Mutating a nanobody against a bacterial phospholipase C/D domain-containing protein

The target is a bacterial phospholipase C/D domain-containing protein, or possibly one domain of it.

Target sequence: MTMAGTMIHLVIAVRIAENIKKNGYKIRLADGSNIHFDKNMFIAGNICPDGIMERKNYERNMKLHTHFRDGIPDGDFGKNGTIKLFEKRMADFWREHCEDERVASGLYLGYITHMMTDKRFILYERPKYFQNISKIGLTERDRETFVYFNKDTDLVDFKLVKEMPELSEAEKILRETRDYYIKNMITKEELDKSRRWIIKYFFEEKHIEENSKFLDYNSILKFCGDTVNYILDRLKNESYLDA

Starting nanobody, numbered sequentially along the chain: EVQLVESGGGVVQPGGSLRLSCAASGFTNDYWIMYWYRQAAGIERELIASIFFPGITSYVKSVKGRFTISRDNSENTMYLQMNSLRAEDTGLYYCAKDELPDPDDPNAIRQSKKYWGQGTLVTVSS

Predicted structure:
């Protein structure tokens, strides 16, 4: 529900990908072998988890499933055992898709990077949002809280598209990178529809420009920088990269 | 069946005011976004104002402070109060509505269906 917006994921993903390329790191697969890092496939992987929304008869529990959050609503995340369960599911996903990633050259690394970003957003930015909106008397019990969150998320994303050169690069990559799927989870057709919608909605359509009210833009800029550093450190120290 | 019917357009002098109405019927839920668009001759239709359930409004810079979007839920009617009108406000004004199947999902707009009214003409001329 209250997770990082698509443009936040893409800014972070582009920055991570440029660091990996600059340093010549390889992907370290679960079997210990090293493969080349494909930046375009990594960026594509970062938008895959939300692609499940294109599924015929889509239900919200399908999105929880693609985000390794079966049985873990946002309000419970960080409580006893939920982070360990989420982390175990992510590690299992990486192992189970070892051969798939050998072919996809960054797609599954991008997928788990999306999960790492969402984890940090839920733990660090979500509480700030609820603190801010509580000043007008709204809580997690109020439907308006989530209407404001959704509007503010879009406003932040629209401003990032205007200001961050990483998103011009991301748009180019999204237009050029096609024909991928997440084996046994999300079909090629679903990811193609999702990719096309992201291009149309964020890069082609015109939107009303205004500042977000409760999801602070400057806090998000700092979050992006801090999260890039956190994820790069994790990828190196937890043997996702041969660094 | 879903219908949106605009009214209230007309001819007004610069500096004048008009109030547009958009009557909505046939919708299945209260989870929606409503919009005002305008189209000047030879130009693409542009979004100028929106109102989200439960009443959160947004405006483009060219109308902010002069135009006010509002609604009356008891009559299923959206309004656009247009003050301090200028020649460049001349155009065909459309209301539009998205129905959201799940407004708590940030990507629900992917699954919305947009409905359009027929348009009402506003002419600002001396």
């Amino acid at each position: 529900m209250t997770m990082a917006g698509t443009m936040i994921h893409l800014v972070i993903a582009v920055r991570i990908a440029e660091n990996i390329k600059k340093n010549g790191y390889k992907i370290r697969l679960a079997d210990g072998s090293n493969i080349h890092f494909d930046k375009n496939m990594f960026i594509a992987g970062n938008i895959c988890p939300d692609g499940i929304m294109e599924r015929k008869n889509y239900e919200r529990n399908m999105k929880l499933h693609t985000h390794f959050r079966d049985g873990i609503p946002d309000g419970d995340f960080g409580k006893n055992g939920t982070i360990k369960l989420f982390e175990k599911r992510m590690a299992d996903f990486w192992r189970e898709h070892c051969e798939d990633e050998r072919v996809a050259s960054g797609l599954y690394l991008g997928y788990i990077t999306h999960m790492m970003t969402d984890k940090r957003f839920i733990l660090y930015e979500r509480p700030k949002y609820f603190q801010n909106i509580s000043k007008i008397g709204l809580t997690e019990r109020d439907r308006e809280t989530f209407v404001y969150f959704n509007k503010d998320t879009d406003l932040v994303d629209f401003k990032l598209v205007k200001e961050m050169p990483e998103l011009s690069e991301a748009e180019k990559i999204l237009r050029e990178t096609r024909d991928y799927y997440i084996k046994n989870m999300i079909t090629k057709e679903e990811l193609d529809k999702s990719r096309r919608w992201i291009i149309k909605y964020f890069f082609e359509e015109k939107h009303i420009e205004e500042n977000s009210k409760f999801l602070d833009y400057n806090s998000i800029l700092k979050f992006c920088g801090d999260t890039v550093n956190y994820i790069l450190d994790r990828l190196k120290n937890e043997s996702y990269l041969d660094a | 069946e879903v219908q949106l019917v605009e009214s209230g357009g007309g001819v007004v002098q610069p500096g004048g005011s008009l109030r547009l109405s958009c009557a909505a019927s046939g919708f299945t839920n209260d989870y929606w976004i409503m919009y005002w668009y305008r189209q000047a001759a030879g130009i693409e239709r542009e979004l100028i104002a929106s109102i989200f359930f439960p009443g959160i409004t947004s405006y483009v810079k060219s109308v902010k402070g002069r135009f006010t979007i509002s609604r009356d839920n008891s009559e299923n009617t959206m309004y656009l109060q247009m003050n301090s009108l200028r020649a460049e406000d001349t155009g065909l004004y459309y209301c539009a509505k998205d129905e959201l199947p799940d407004p708590d999902d940030p990507n629900a707009i992917r699954q919305s269906k947009k409905y359009w009214g027929q348009g009402t003409l506003v002419t600002v001329s001396s």

All structures and binding outcomes here are computed rather than measured.

The first mutant is P103V, in the binder's CDR3, where proline rests against target R143 and its backbone hydrogen-bonds to N150. This form is predicted to grip the target more tightly and becomes the current lead. Valine keeps the backbone bond and meets target V147, probably a better partner for a nonpolar side chain.

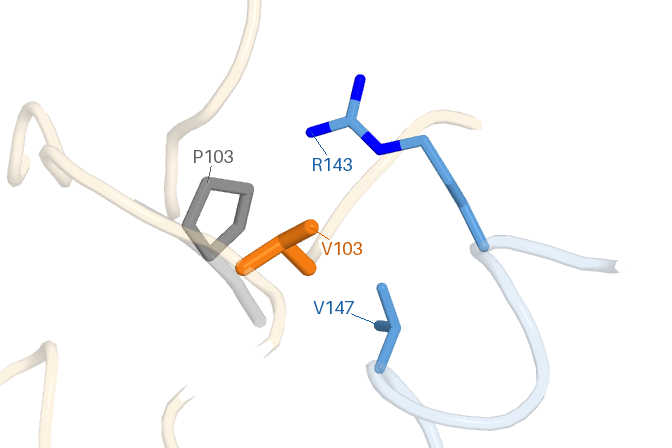
P103V is shown with the old side chain gray, the new one orange and target residues R143 and V147 blue. In every panel, a dashed line is a polar contact in that particular model; the text follows the consensus of the predictions, so the two can differ.

R110M replaces a CDR3 arginine that forms a salt bridge with target E54, hydrogen-bonds to S194 and lies against M53 and W197. The predicted effect on binding is strongly destabilizing, so arginine stays. The mutant cannot be placed reliably, perhaps because methionine lacks arginine's charge and hydrogen-bond donors.

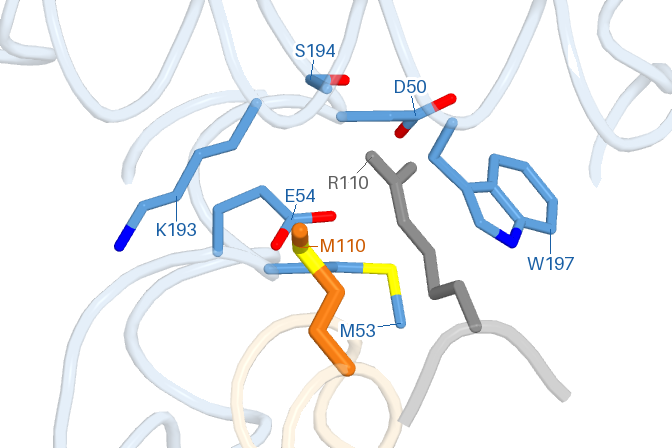
R110M is laid onto the lead's pose near target M53, E54, S194 and W197.

N107W enlarges a CDR3 asparagine that touches target M53. Next to the current lead, this mutant is predicted to bind far worse and is dropped. Tryptophan reaches target T6, D50, M53 and K63, but the binder shifts and its I56 leaves target V147. Making room for the ring may disturb the fit elsewhere.

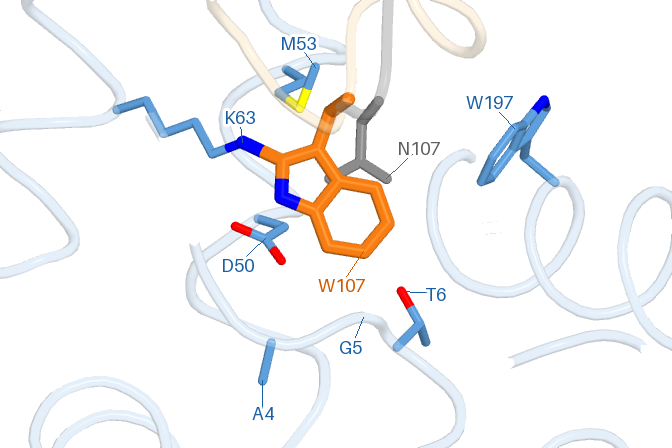
N107W is shown with target T6, D50, M53 and K63.

R110L returns to the arginine paired with target E54 and S194. The binder ends up with much weaker predicted binding, and the lead stands. No dependable pose emerges. Leucine might mimic arginine's hydrocarbon stem, but it cannot replace the charged tip.

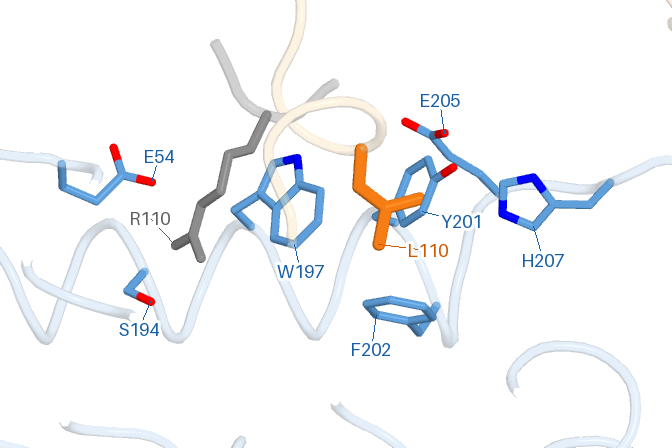
R110L is overlaid on the lead's pose near target E54, S194, W197 and Y201.

T57Q changes a CDR2 threonine whose backbone hydrogen-bonds to target K151. The mutant is expected to bind less readily and is set aside. Glutamine only grazes target K151 and E210, and the bond is gone. Threonine's short, branched side chain may help set the local backbone shape.

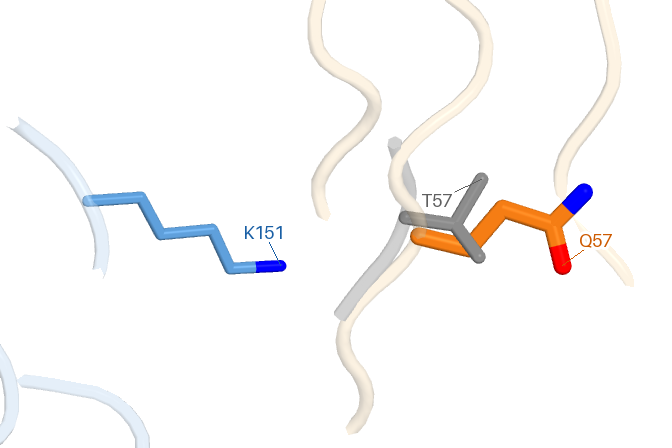
T57Q is shown beside target K151.

R110W puts an aromatic ring where arginine bridges to target E54 and leans on W197. With this mutation, the prediction is severe impairment, so it is not kept. The pose is again uncertain, suggesting that bulk is no substitute for the polar contacts.

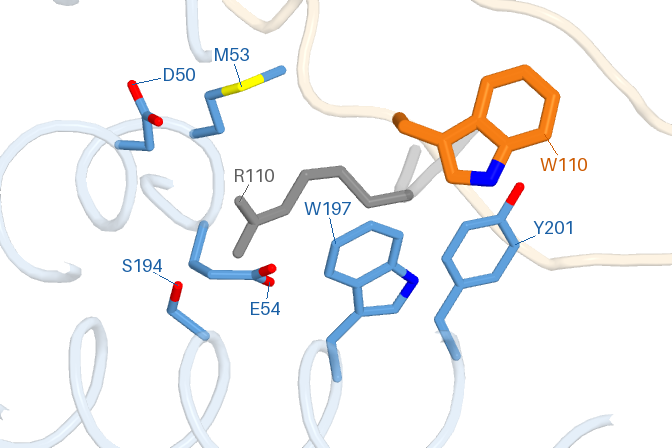
R110W is laid onto the lead's pose near target M53, E54, S194 and W197.

V103I adds a carbon to the CDR3 valine that contacts target V147 and N150. This form is predicted to grip about as tightly, and valine remains. Isoleucine keeps both contacts and reaches target R143, while binder D105 gains a backbone hydrogen bond to target N150. The additions bring no evident benefit.

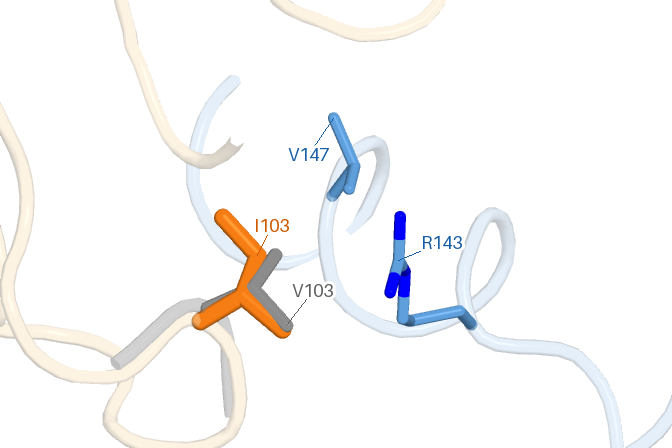
V103I is shown with target R143 and V147.

N107S shortens the CDR3 asparagine beside target M53. The computed verdict is strongly destabilizing for binding, and the lead is unchanged. Serine still touches M53. Binder D105 loses its hydrogen bond to target Y58, yet binder D104, D105 and Q111 gain contacts with target F146, N150 and M53, respectively. These changes do not explain so large a loss.

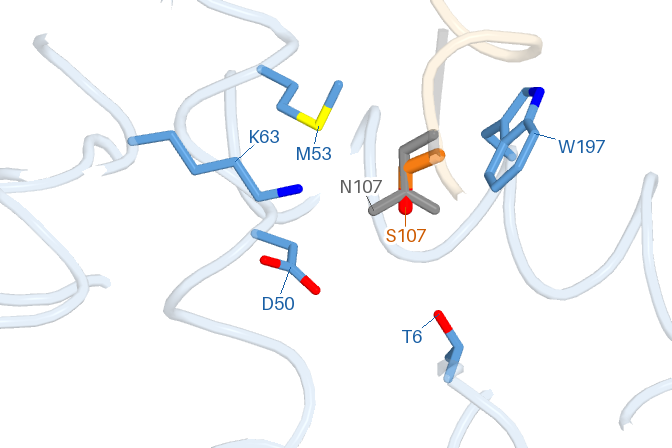
N107S is shown with target D50, M53, K63 and W197.

I109F alters a CDR3 isoleucine lying against target W197. Compared with the current lead, predicted binding is far worse, so isoleucine stays. There is no trustworthy pose to inspect, but the larger, rigid ring may not fit this surface.

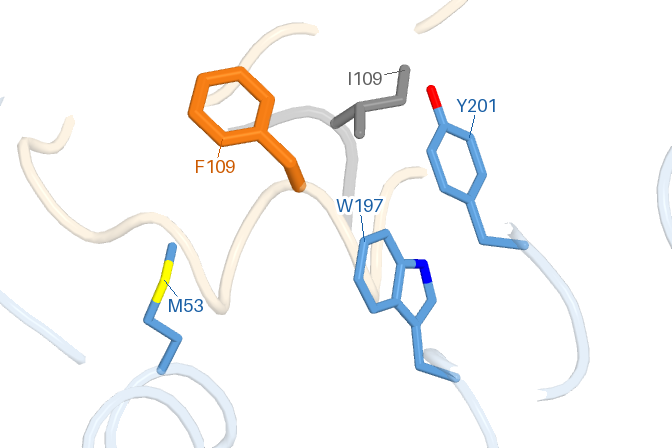
I109F is overlaid on the lead's pose near target M53, W197 and Y201.

Y59I/D102L changes two peripheral binder residues: Y59 in CDR2 brushes target I208 and E210, and D102 in CDR3 just reaches target R60. This pair leaves the binder with weaker predicted binding, and neither mutation is kept. Isoleucine remains peripheral, while leucine meets target Y58. Losing a negative charge near R60 could matter, but the two effects cannot be separated.

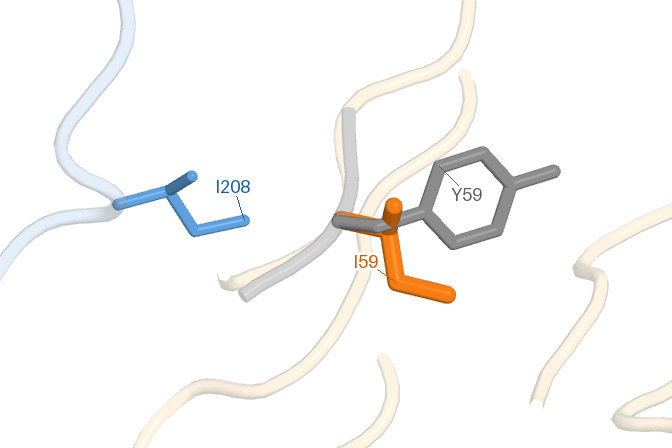
Y59I is shown beside target I208.

T57Y revisits the CDR2 threonine whose backbone bonds to target K151. The binder is now expected to bind much less readily, and the mutant is discarded. Its placement is uncertain, but together with T57Q it suggests that larger side chains suit this position poorly.

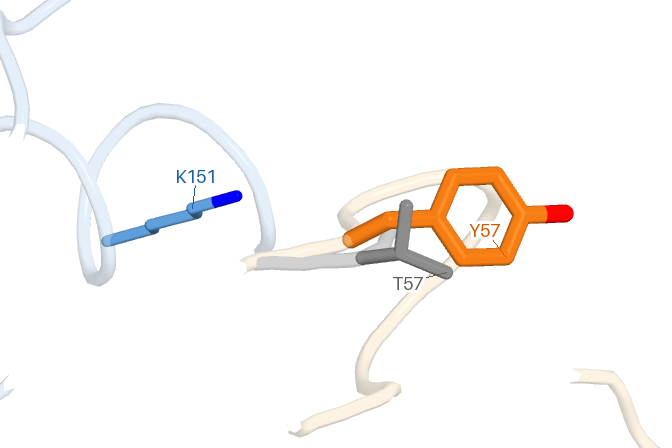
T57Y is laid onto the lead's pose beside target K151.

P106I replaces a CDR3 proline resting on target M1. Introducing it makes little difference to predicted binding, so proline stays. Isoleucine touches target T153 and makes a backbone hydrogen bond to K63, while binder N107 trades target M53 for W197. The gains and losses may roughly cancel.

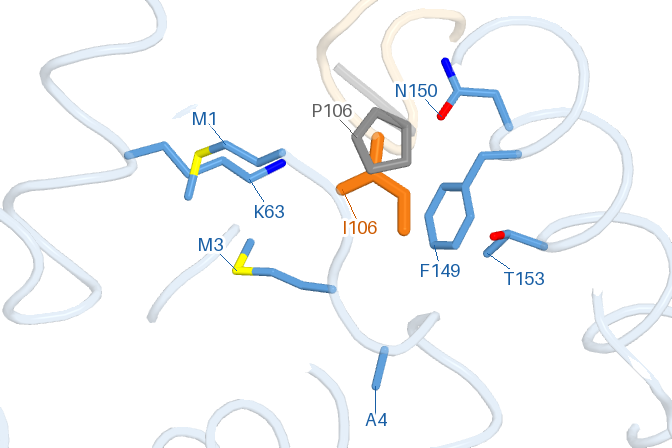
P106I is shown with target M1, K63 and T153.

F52Y adds a hydroxyl to the CDR2 ring that sits against target V147. This form is predicted to hold the target more tightly and becomes the current lead. Tyrosine keeps V147 and reaches target K151, and binder Q111 gains packing against target M53. A ring with a polar tip plausibly suits a spot where a nonpolar patch borders a lysine.

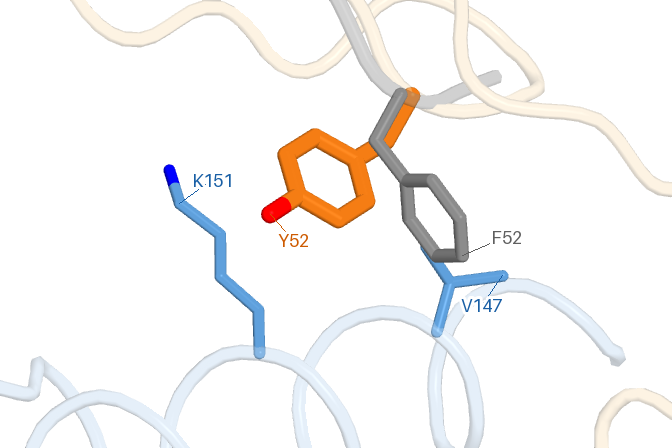
F52Y is shown with target V147 and K151.

P54N changes a CDR2 proline that touches target E144. The predicted effect is destabilizing for binding, and the mutation is dropped. Asparagine hydrogen-bonds to E144 and some packing is gained elsewhere, but binder I56 leaves target V147 and binder T57 loses its bond to target K151. The new hydrogen bond may not repay the cost of stripping water from polar groups.

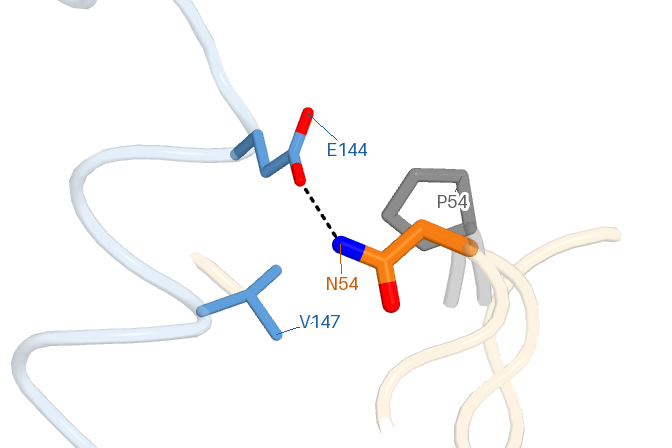
P54N is shown with target E144 and V147.

P54L/D104R replaces that same proline beside target E144, along with a CDR3 aspartate that forms a salt bridge with target R60, touches F146 and bonds backbone to backbone with M1. Next to the current lead, this mutant is predicted to bind better, and both mutations carry forward. Leucine spans target E144 and V147. Arginine gives up R60, keeps M1 and F146, and hydrogen-bonds to the backbone of target E140 and R141, despite the like charge of nearby R143.

Either the nonpolar packing or the new bonds could be responsible, since neither mutation is tested alone. The binder's I56 and T57 contacts lost with P54N vanish here too, so their loss need not be decisive.

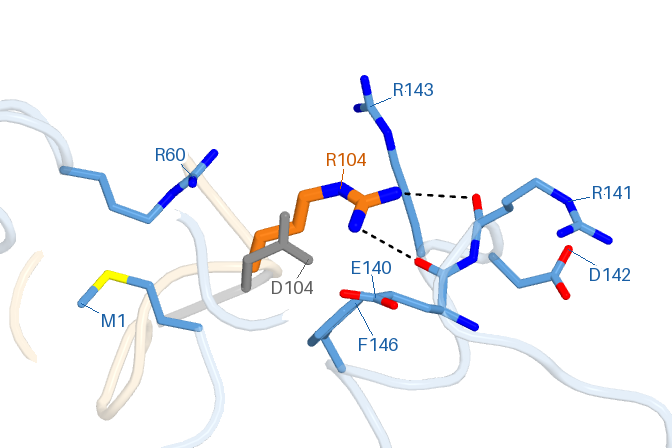
D104R is shown with target M1, R60, E140, R141, R143 and F146.

Y31D changes a CDR1 tyrosine that lies against target R143 and hydrogen-bonds to it. The binder ends up with about the same predicted binding, and tyrosine stays. Aspartate forms a salt bridge with R143, which apparently offsets the loss of the ring.

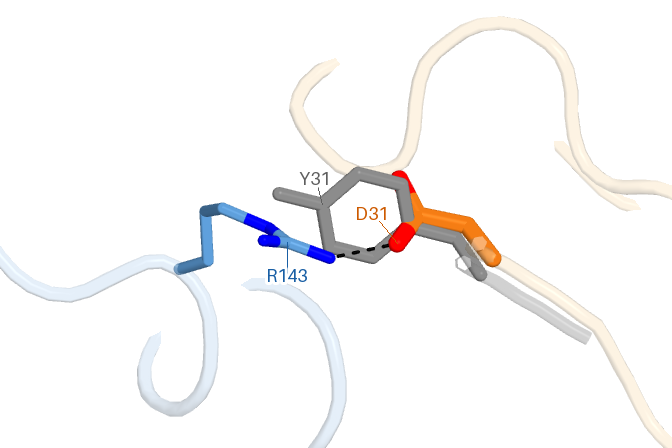
Y31D is shown beside target R143.

R110M is now made in the updated lead, where arginine still engages target M53, E54, S194 and W197. The mutant is expected to bind far less readily and is not kept. Methionine touches M53, E54 and W197 but makes neither the salt bridge nor the S194 hydrogen bond, and contacts shift in all three binder CDRs. This supports the inference that packing alone is insufficient here.

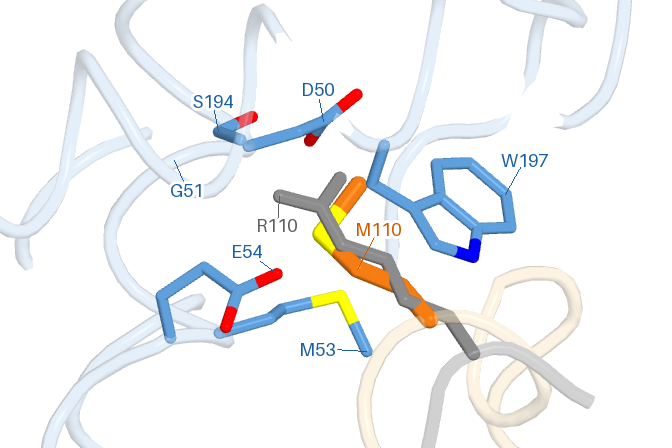
R110M is shown with target M53, E54, S194 and W197.

The best design overall carries F52Y/P54L/P103V/D104R. It is predicted to bind far better than the start, with a confidently modelled interface.

Final sequence: EVQLVESGGGVVQPGGSLRLSCAASGFTNDYWIMYWYRQAAGIERELIASIYFLGITSYVKSVKGRFTISRDNSENTMYLQMNSLRAEDTGLYYCAKDELPDVRDPNAIRQSKKYWGQGTLVTVSS

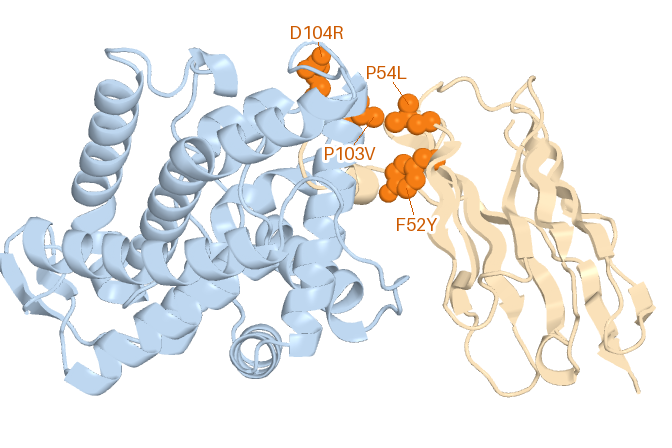
The final complex shows the target in pale blue, the binder in pale orange and the side chains that differ from the start as orange spheres.

The predictions favor an interface carried mainly by the binder's CDR3 and CDR2. In CDR3, they favor arginine at 110 to pair with target E54 and S194, asparagine at 107, isoleucine at 109 beside the target's aromatic residues, and valine or isoleucine at 103 against target V147. In CDR2, they favor tyrosine at 52 across target V147 and K151, and a compact threonine at 57. Leucine at binder position 54 and arginine at 104 are supported only as a pair, while positions 31 and 106 tolerate the alternatives tried.

The predictions argue against hydrophobic replacements at binder position 110, larger residues at 57 or 109, tryptophan or serine at 107, asparagine at 54 and the Y59I/D102L pair. They reward side chains that match the local charge and shape, and extra contacts alone do not reliably help.